The target is a bacterial bactoprenol glucosyltransferase: MKISLIVPVYNEEEAIPLFYSAVRGYAVLEQYDVEIVFINDGSRDRTESVLAEIESDDPLVKNLSFTRNFGKEPALFAGLEAATGDAIIPIDVDLQDPIEVIPALIEQWLIGAEIVLAKRIDRSSDGHIKRKTAEWFYKLHNKISSPKIESNVGDFRLMSRNVVENIKQL

The starting binder is a nanobody, numbered sequentially along its chain: QVQLVESGGGLVQPGGSLRLSCAASGFTISENYMNWYRQVPGQGLEWVTSIDPDGDLYYADSVKGRFTVSRDNPKSTVSLQMNSLKPEDTGVYYCMALLPGELVTIHWGQGTQVTVSS

Folding the sequences together gives this model.
Amino acid sequence: MKISLIVPVYNEEEAIPLFYSAVRGYAVLEQYDVEIVFINDGSRDRTESVLAEIESDDPLVKNLSFTRNFGKEPALFAGLEAATGDAIIPIDVDLQDPIEVIPALIEQWLIGAEIVLAKRIDRSSDGHIKRKTAEWFYKLHNKISSPKIESNVGDFRLMSRNVVENIKQL
Amino acid sequence: QVQLVESGGGLVQPGGSLRLSCAASGFTISENYMNWYRQVPGQGLEWVTSIDPDGDLYYADSVKGRFTVSRDNPKSTVSLQMNSLKPEDTGVYYCMALLPGELVTIHWGQGTQVTVSS
Repeated sequence: MKISLIVPVYNEEEAIPLFYSAVRGYAVLEQYDVEIVFINDGSRDRTESVLAEIESDDPLVKNLSFTRNFGKEPALFAGLEAATGDAIIPIDVDLQDPIEVIPALIEQWLIGAEIVLAKRIDRSSDGHIKRKTAEWFYKLHNKISSPKIESNVGDFRLMSRNVVENIKQL
Repeated sequence: QVQLVESGGGLVQPGGSLRLSCAASGFTISENYMNWYRQVPGQGLEWVTSIDPDGDLYYADSVKGRFTVSRDNPKSTVSLQMNSLKPEDTGVYYCMALLPGELVTIHWGQGTQVTVSS
């Protein structure tokens, strides 16, 4: 099975090699075919040449370059169009989203989840916790109900191929 | 394995009523968030209603007062009573389960068609 990481970048010449090395150096991910789709959103630094070097050495890396900056939403959508994985994970290049969570996301998908969020939510009702959970829950519903793609793809999460195909039709 | 199966859709005249059912298996519905969404072809999903684990009910403004969501925990079913139906209520209605925990998972049913037309 193939997993696609969608990685939008803008002026990230320094972060890209660190991200790439972290993903490829994580042995737990070696059990999957991990495709990395970089979307170069019109960078002005050496991002393009850094990506070209990686792509030349790694057949599971794809690089899409825009001629100018169009913003994160068009970049993520282009990544969804280009991705070939059975499950798709948007992820930021700066490693603020820990890649070590990815195997746990995949495990939940394999047992039937269509979307897996890298967030903890308690089931128990402490009044404080319930109010925070309810606020997040309404924000999630608004994101799912939004006609704009940014609301469906912006967070670190796993989405099944089925979910991605539905998003692409919005 | 989590499974959700919707039923009860159909064709109804404006002003009519329908009752949708969602049969759930593989998890305990009273411990999770149970939701209804709807979709008009070519448009995004629209949230309709939810029941949280405490049994609190939530409705979108567009359906408040006309739709009633309920659950039957022993039968593991969630129902959506839809009254005073309008043509704009036409769409595919999906049951969705949101399971909280260390990771949040979202599961969808296959959907059931509701058509409000004369």

In the starting model, the binder's CDR3 runs along the target strand E114 to L117 and the loop beyond it, pairing backbone to backbone. CDR1, CDR2 and framework residues meet the target's helical W136, F137, Y138, H141 and I144. All structures and binding effects here are computed, not measured. Each variant is compared with the template, the best design so far.

Q: Pick the right word for the predicted binding of the CDR3 variant G101M, E102D, L103M, I106M: stronger or weaker?

A: Much weaker, so the template stays. In the template, G101 and I106 make backbone hydrogen bonds to the target, E102 forms a salt bridge with target R120, and L103 rests on target A104, L105 and V116. The variant cannot be placed reliably, and no one mutation can be blamed.

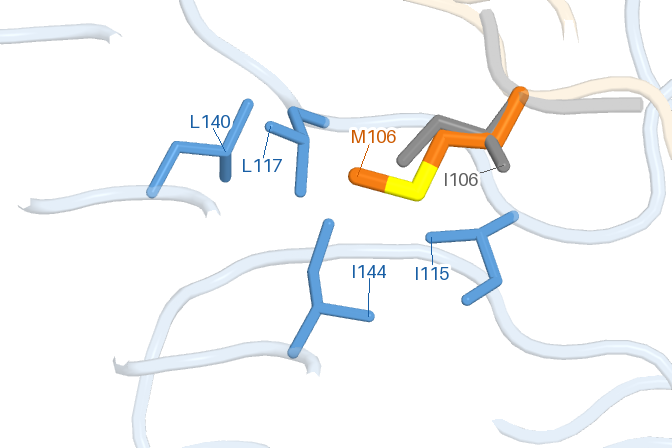
I106M near target I115, L117, L140 and I144, with the old side chain gray, the new one orange and target residues blue. Only one of the repeated predictions is pictured each time, with dashes for its possible hydrogen bonds; only those that persist from model to model count as bonds in the text.

Q: Could you tell me whether L103Y with V104D, both in CDR3, improves predicted affinity?

A: Yes, it improves, and this becomes the template. Y103 keeps target A104 and L105 and reaches V101 and A118. D104 gives up valine's nonpolar contacts with target I121 and W136, but hydrogen-bonds to the I121 backbone and forms a salt bridge with R123. That charge pairing may help, though the whole binder also shifts.

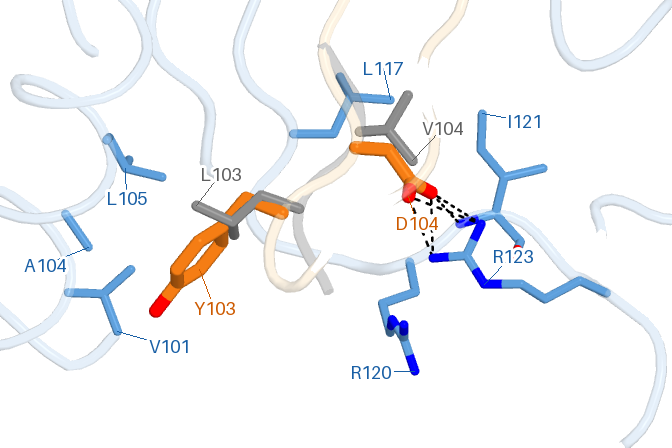
V104D and L103Y beside target V101, A104, L105, L117, I121 and R123.

Q: Do Y58W in CDR2 and M96L in CDR3 compromise modelled recognition of the target?

A: No, it improves, and both are kept. W58 lies against target F137, as the tyrosine did, but offers a broader ring. L96 settles against target I144, which methionine only grazed. Snugger nonpolar packing at either position could explain the gain.

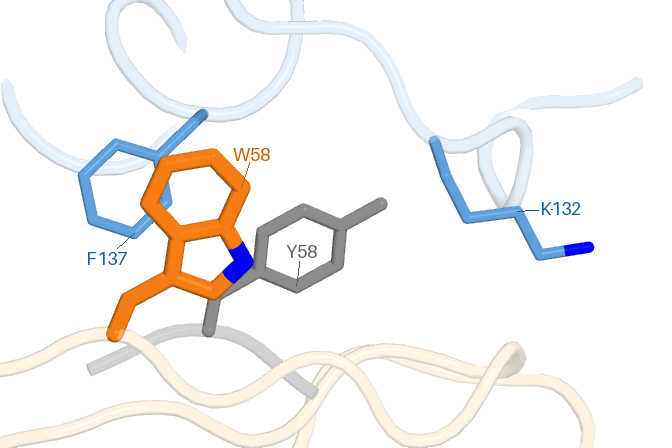
Y58W with target K132 and F137.

Q: Do D54Y in CDR2 and Y103M reduce predicted binding?

A: Yes, sharply, and neither is kept. D54 has no stable contact, and tyrosine there merely brushes target D126, G127 and T133. M103 touches target A104, L105 and V116 but loses V101 and A118. A flexible chain may fit this patch less well, though removing the charge at 54 could also matter.

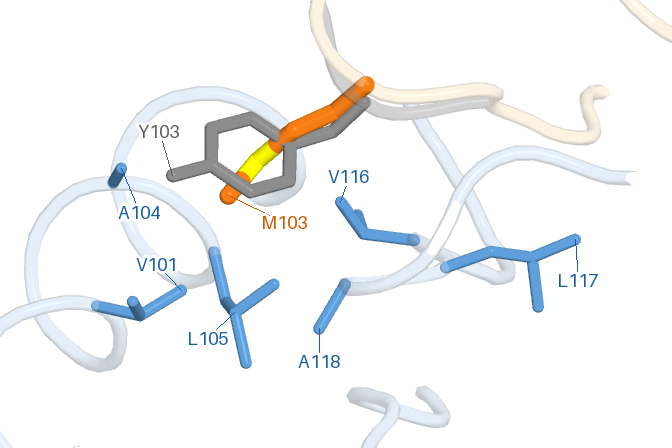
Y103M among target V101, A104, L105, V116 and A118.

Q: Quick check on P100T with T105S, both in CDR3: predicted gain, loss, or wash?

A: Gain, and the template takes both. Binder position 100 moves from target I129 to R123. S105 only skims target Q108, A113 and V116, where threonine sat more firmly. The contacts offer no clear explanation.

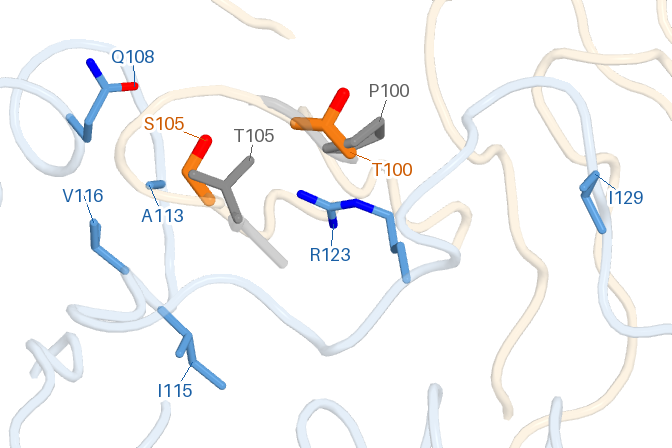
T105S and P100T with target Q108, A113, V116, R123 and I129.

Q: If the G101P, Y103F variant were built, would it be expected to beat the template?

A: Probably not; it would fall far short, so it is dropped. The template's G101 makes a backbone hydrogen bond to target R120, and Y103 covers the patch around target L105. The variant has no dependable modelled position. Proline's rigid backbone may distort the loop, but the lost tyrosine hydroxyl is not ruled out.

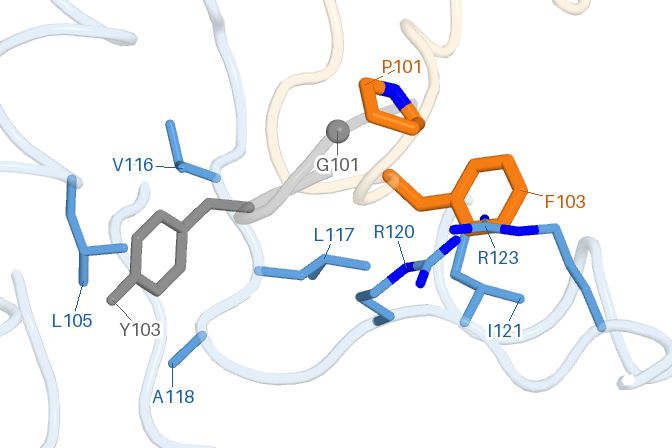
Y103F and G101P laid onto the earlier design's pose, near target L105, A118, R120 and I121.

Q: For W58Y, L96M, D104I and S105T together, is predicted binding stronger or weaker?

A: Far weaker, and the template stands. The changes at 58, 96 and 105 restore starting residues, undoing the tryptophan on target K132, T133 and F137 and the leucine on I144. Isoleucine at 104 cannot form aspartate's salt bridge with target R123. No trustworthy complex emerges to separate these effects.

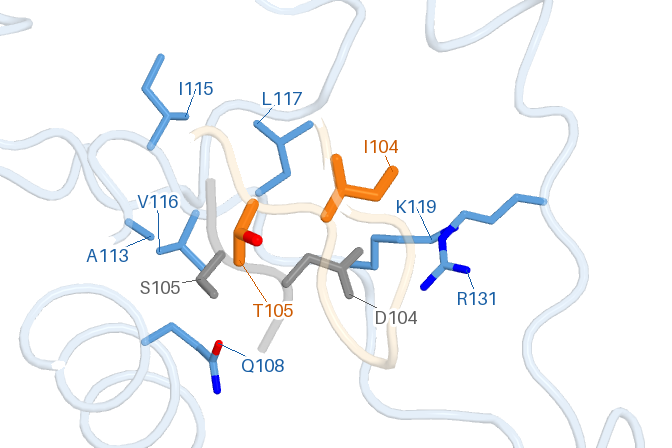
D104I and S105T near target Q108, A113, V116, L117 and K119.

Q: I'd be obliged to know whether S50T in CDR2, with L96M, improves computed affinity.

A: No, it drops steeply, and both are discarded. T50 still meets target F137, as serine did, but M96 loses leucine's hold on target I144. The binder's framework W108 also leaves target I115 and V163. This fits a preference for leucine at 96, without isolating it.

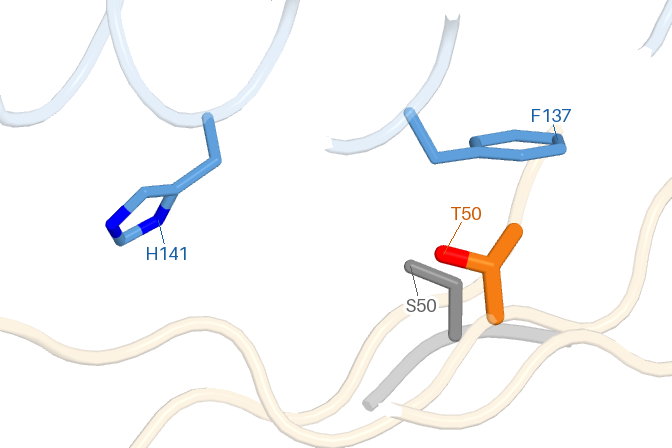
S50T with target F137 and H141.

Q: Does S50T paired with E102D compromise predicted recognition?

A: Yes, severely; the template is unchanged. This time T50 loses steady contact with target F137, while the acid at 102 only grazes target R120 before and after. Threonine's extra methyl may be awkward at 50, although the shorter aspartate could share the blame.

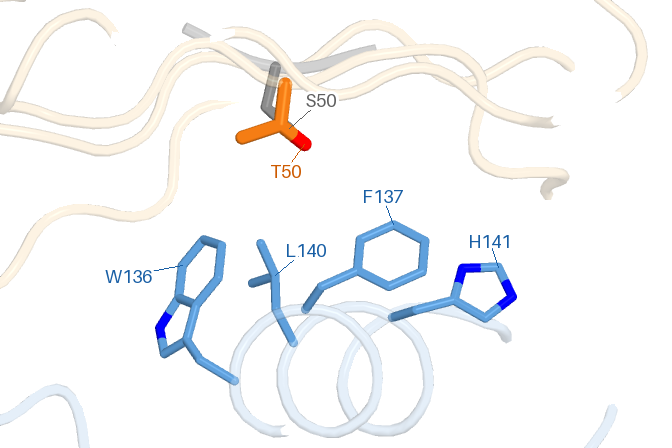
S50T near target W136, F137, L140 and H141.

Q: Do Y103H and D104G reduce modelled binding?

A: Yes, they reduce it, and are not kept. H103 retains target V101, L105 and A118 but loses A104. G104 pairs with the backbone of target L117 and K119, yet has no side chain to cover L117 or reach R123. Backbone pairing may not make up for the missing side-chain contacts.

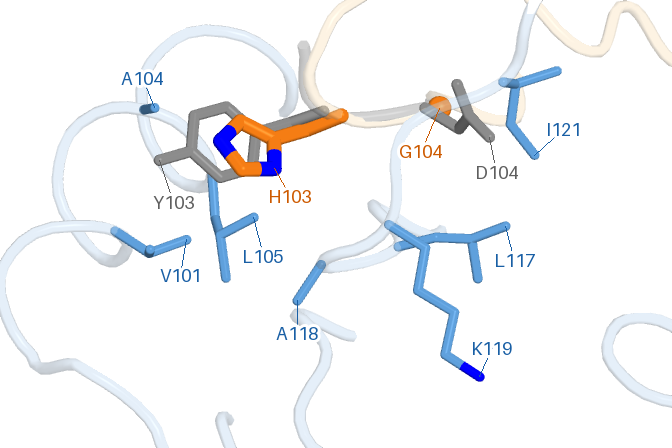
Y103H and D104G with target V101, A104, L105, L117, A118 and K119.

Q: Quick check on S50I with D104Y: is the prediction a gain, a loss, or a wash?

A: A large loss, so the template remains. I50 hardly reaches target F137, despite being larger than serine. Y104 lies against target L117, I121 and I129, but the R123 salt bridge and the hydrogen bond to the I121 backbone disappear. Binder Y103 also slips off target L105. Added bulk may disturb the fit at either position.

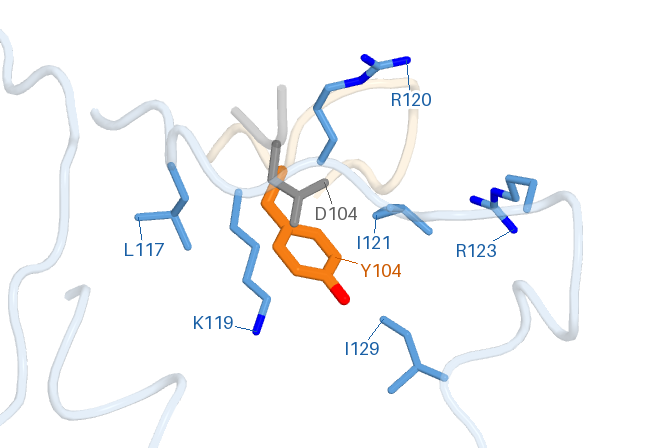
D104Y among target L117, I121, R123 and I129.

Q: Assuming Y59W in CDR2 were combined with T100L, Y103L and D104T, would the variant be expected to outdo the template?

A: Most likely, yes, and all are carried forward. W59 just brushes target Y138, where tyrosine had no lasting contact. L100 leaves target R123 for nonpolar I121, and L103 trades target V101 for V116. T104 gives up the R123 salt bridge, but touches target L117 and I121 and hydrogen-bonds to the L117 and K119 backbone. Threonine's methyl and hydroxyl plausibly suit this mixed surface, though the credit cannot be divided.

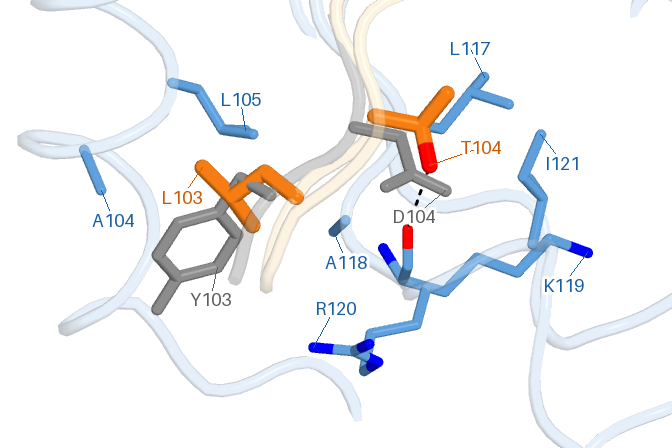
D104T and Y103L with target A104, L105, L117, A118, K119 and I121.

Q: Which word fits the predicted binding of Y33P, in CDR1, with T104P: stronger or weaker?

A: Weaker, by a wide margin, so neither stays. P33 keeps target W136 but loses F137. P104 still pairs with target L117 but loses the hydrogen bonds to K119, probably because proline has neither a backbone NH nor a hydroxyl. Binder N35 and Y37 also let go of target H141.

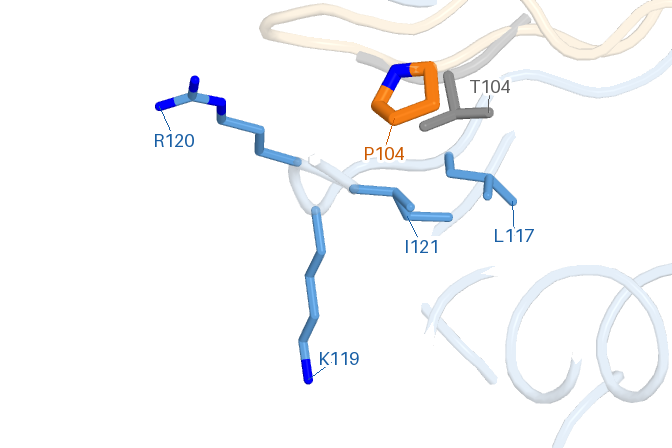
T104P beside target L117, K119, R120 and I121.

Q: Would you tell me whether Y33M with E102R improves predicted affinity?

A: No, it is about steady, and the template is retained. M33 keeps target F137 and swaps W136 for L140. R102 loses glutamate's salt bridge with target R120 and only skims K119 and R120. The bridge may be dispensable, or the mutations may offset each other.

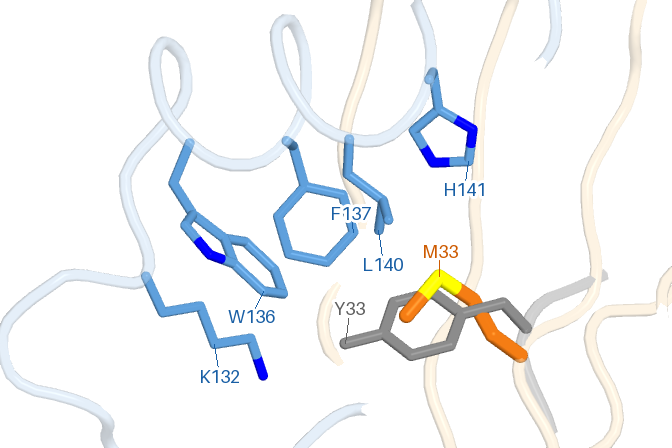
Y33M with target W136, F137, L140 and H141.

Q: Do Y33T and G101R compromise computed recognition?

A: Yes, heavily, and the template holds. T33 touches target F137 but loses W136, and binder N35 leaves target H141. R101 makes a backbone hydrogen bond to target R120, which glycine only grazed. Threonine may be too small at 33, or the loop may need glycine's flexibility.

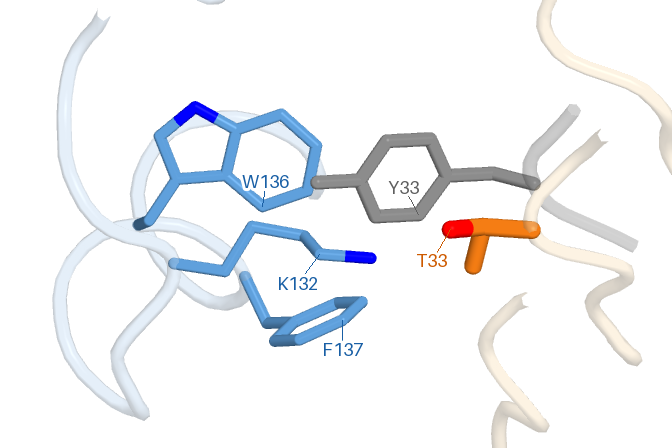
Y33T near target K132, W136 and F137.

The best design overall carries Y58W, Y59W, M96L, P100L, V104T and T105S, and is predicted to bind far better than the start: QVQLVESGGGLVQPGGSLRLSCAASGFTISENYMNWYRQVPGQGLEWVTSIDPDGDLWWADSVKGRFTVSRDNPKSTVSLQMNSLKPEDTGVYYCLALLLGELTSIHWGQGTQVTVSS

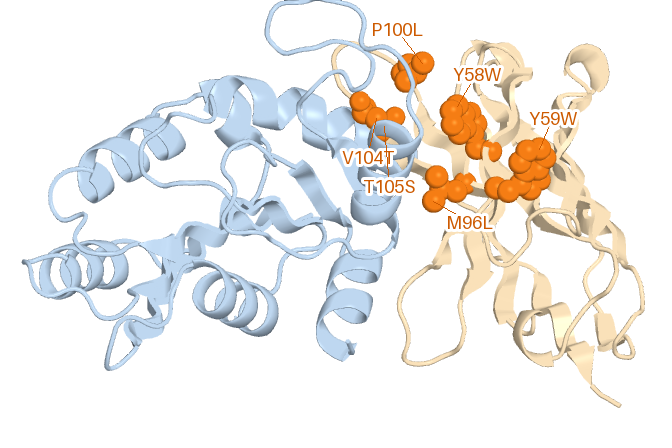
The final complex, with the target pale blue, the binder pale orange and side chains that differ from the start as orange spheres.

The predictions favor a CDR3 that pairs with the target's backbone through binder positions 104, 106 and 107. Position 103 does well with leucine or tyrosine against target A104, L105 and A118. Position 104 does best with a compact polar side chain, threonine or aspartate. The best design also has L100 on target I121, S105 hydrogen-bonded to target Q108, and L96, which arrived packing against target I144.

Around target F137, the models favor tryptophan at binder position 58, a small serine at 50, and a sizeable side chain, tyrosine or methionine, at 33. Binder Y37 and W47 hold target H141, while binder D52, D54 and D56 form salt bridges with target K132.

The predictions argue against replacing binder G101, branching at 50, returning to methionine at 96, shortening E102, using methionine, phenylalanine or histidine at 103, and placing glycine, proline or large hydrophobic residues at 104. Every variant combines mutations, so each preference remains an inference.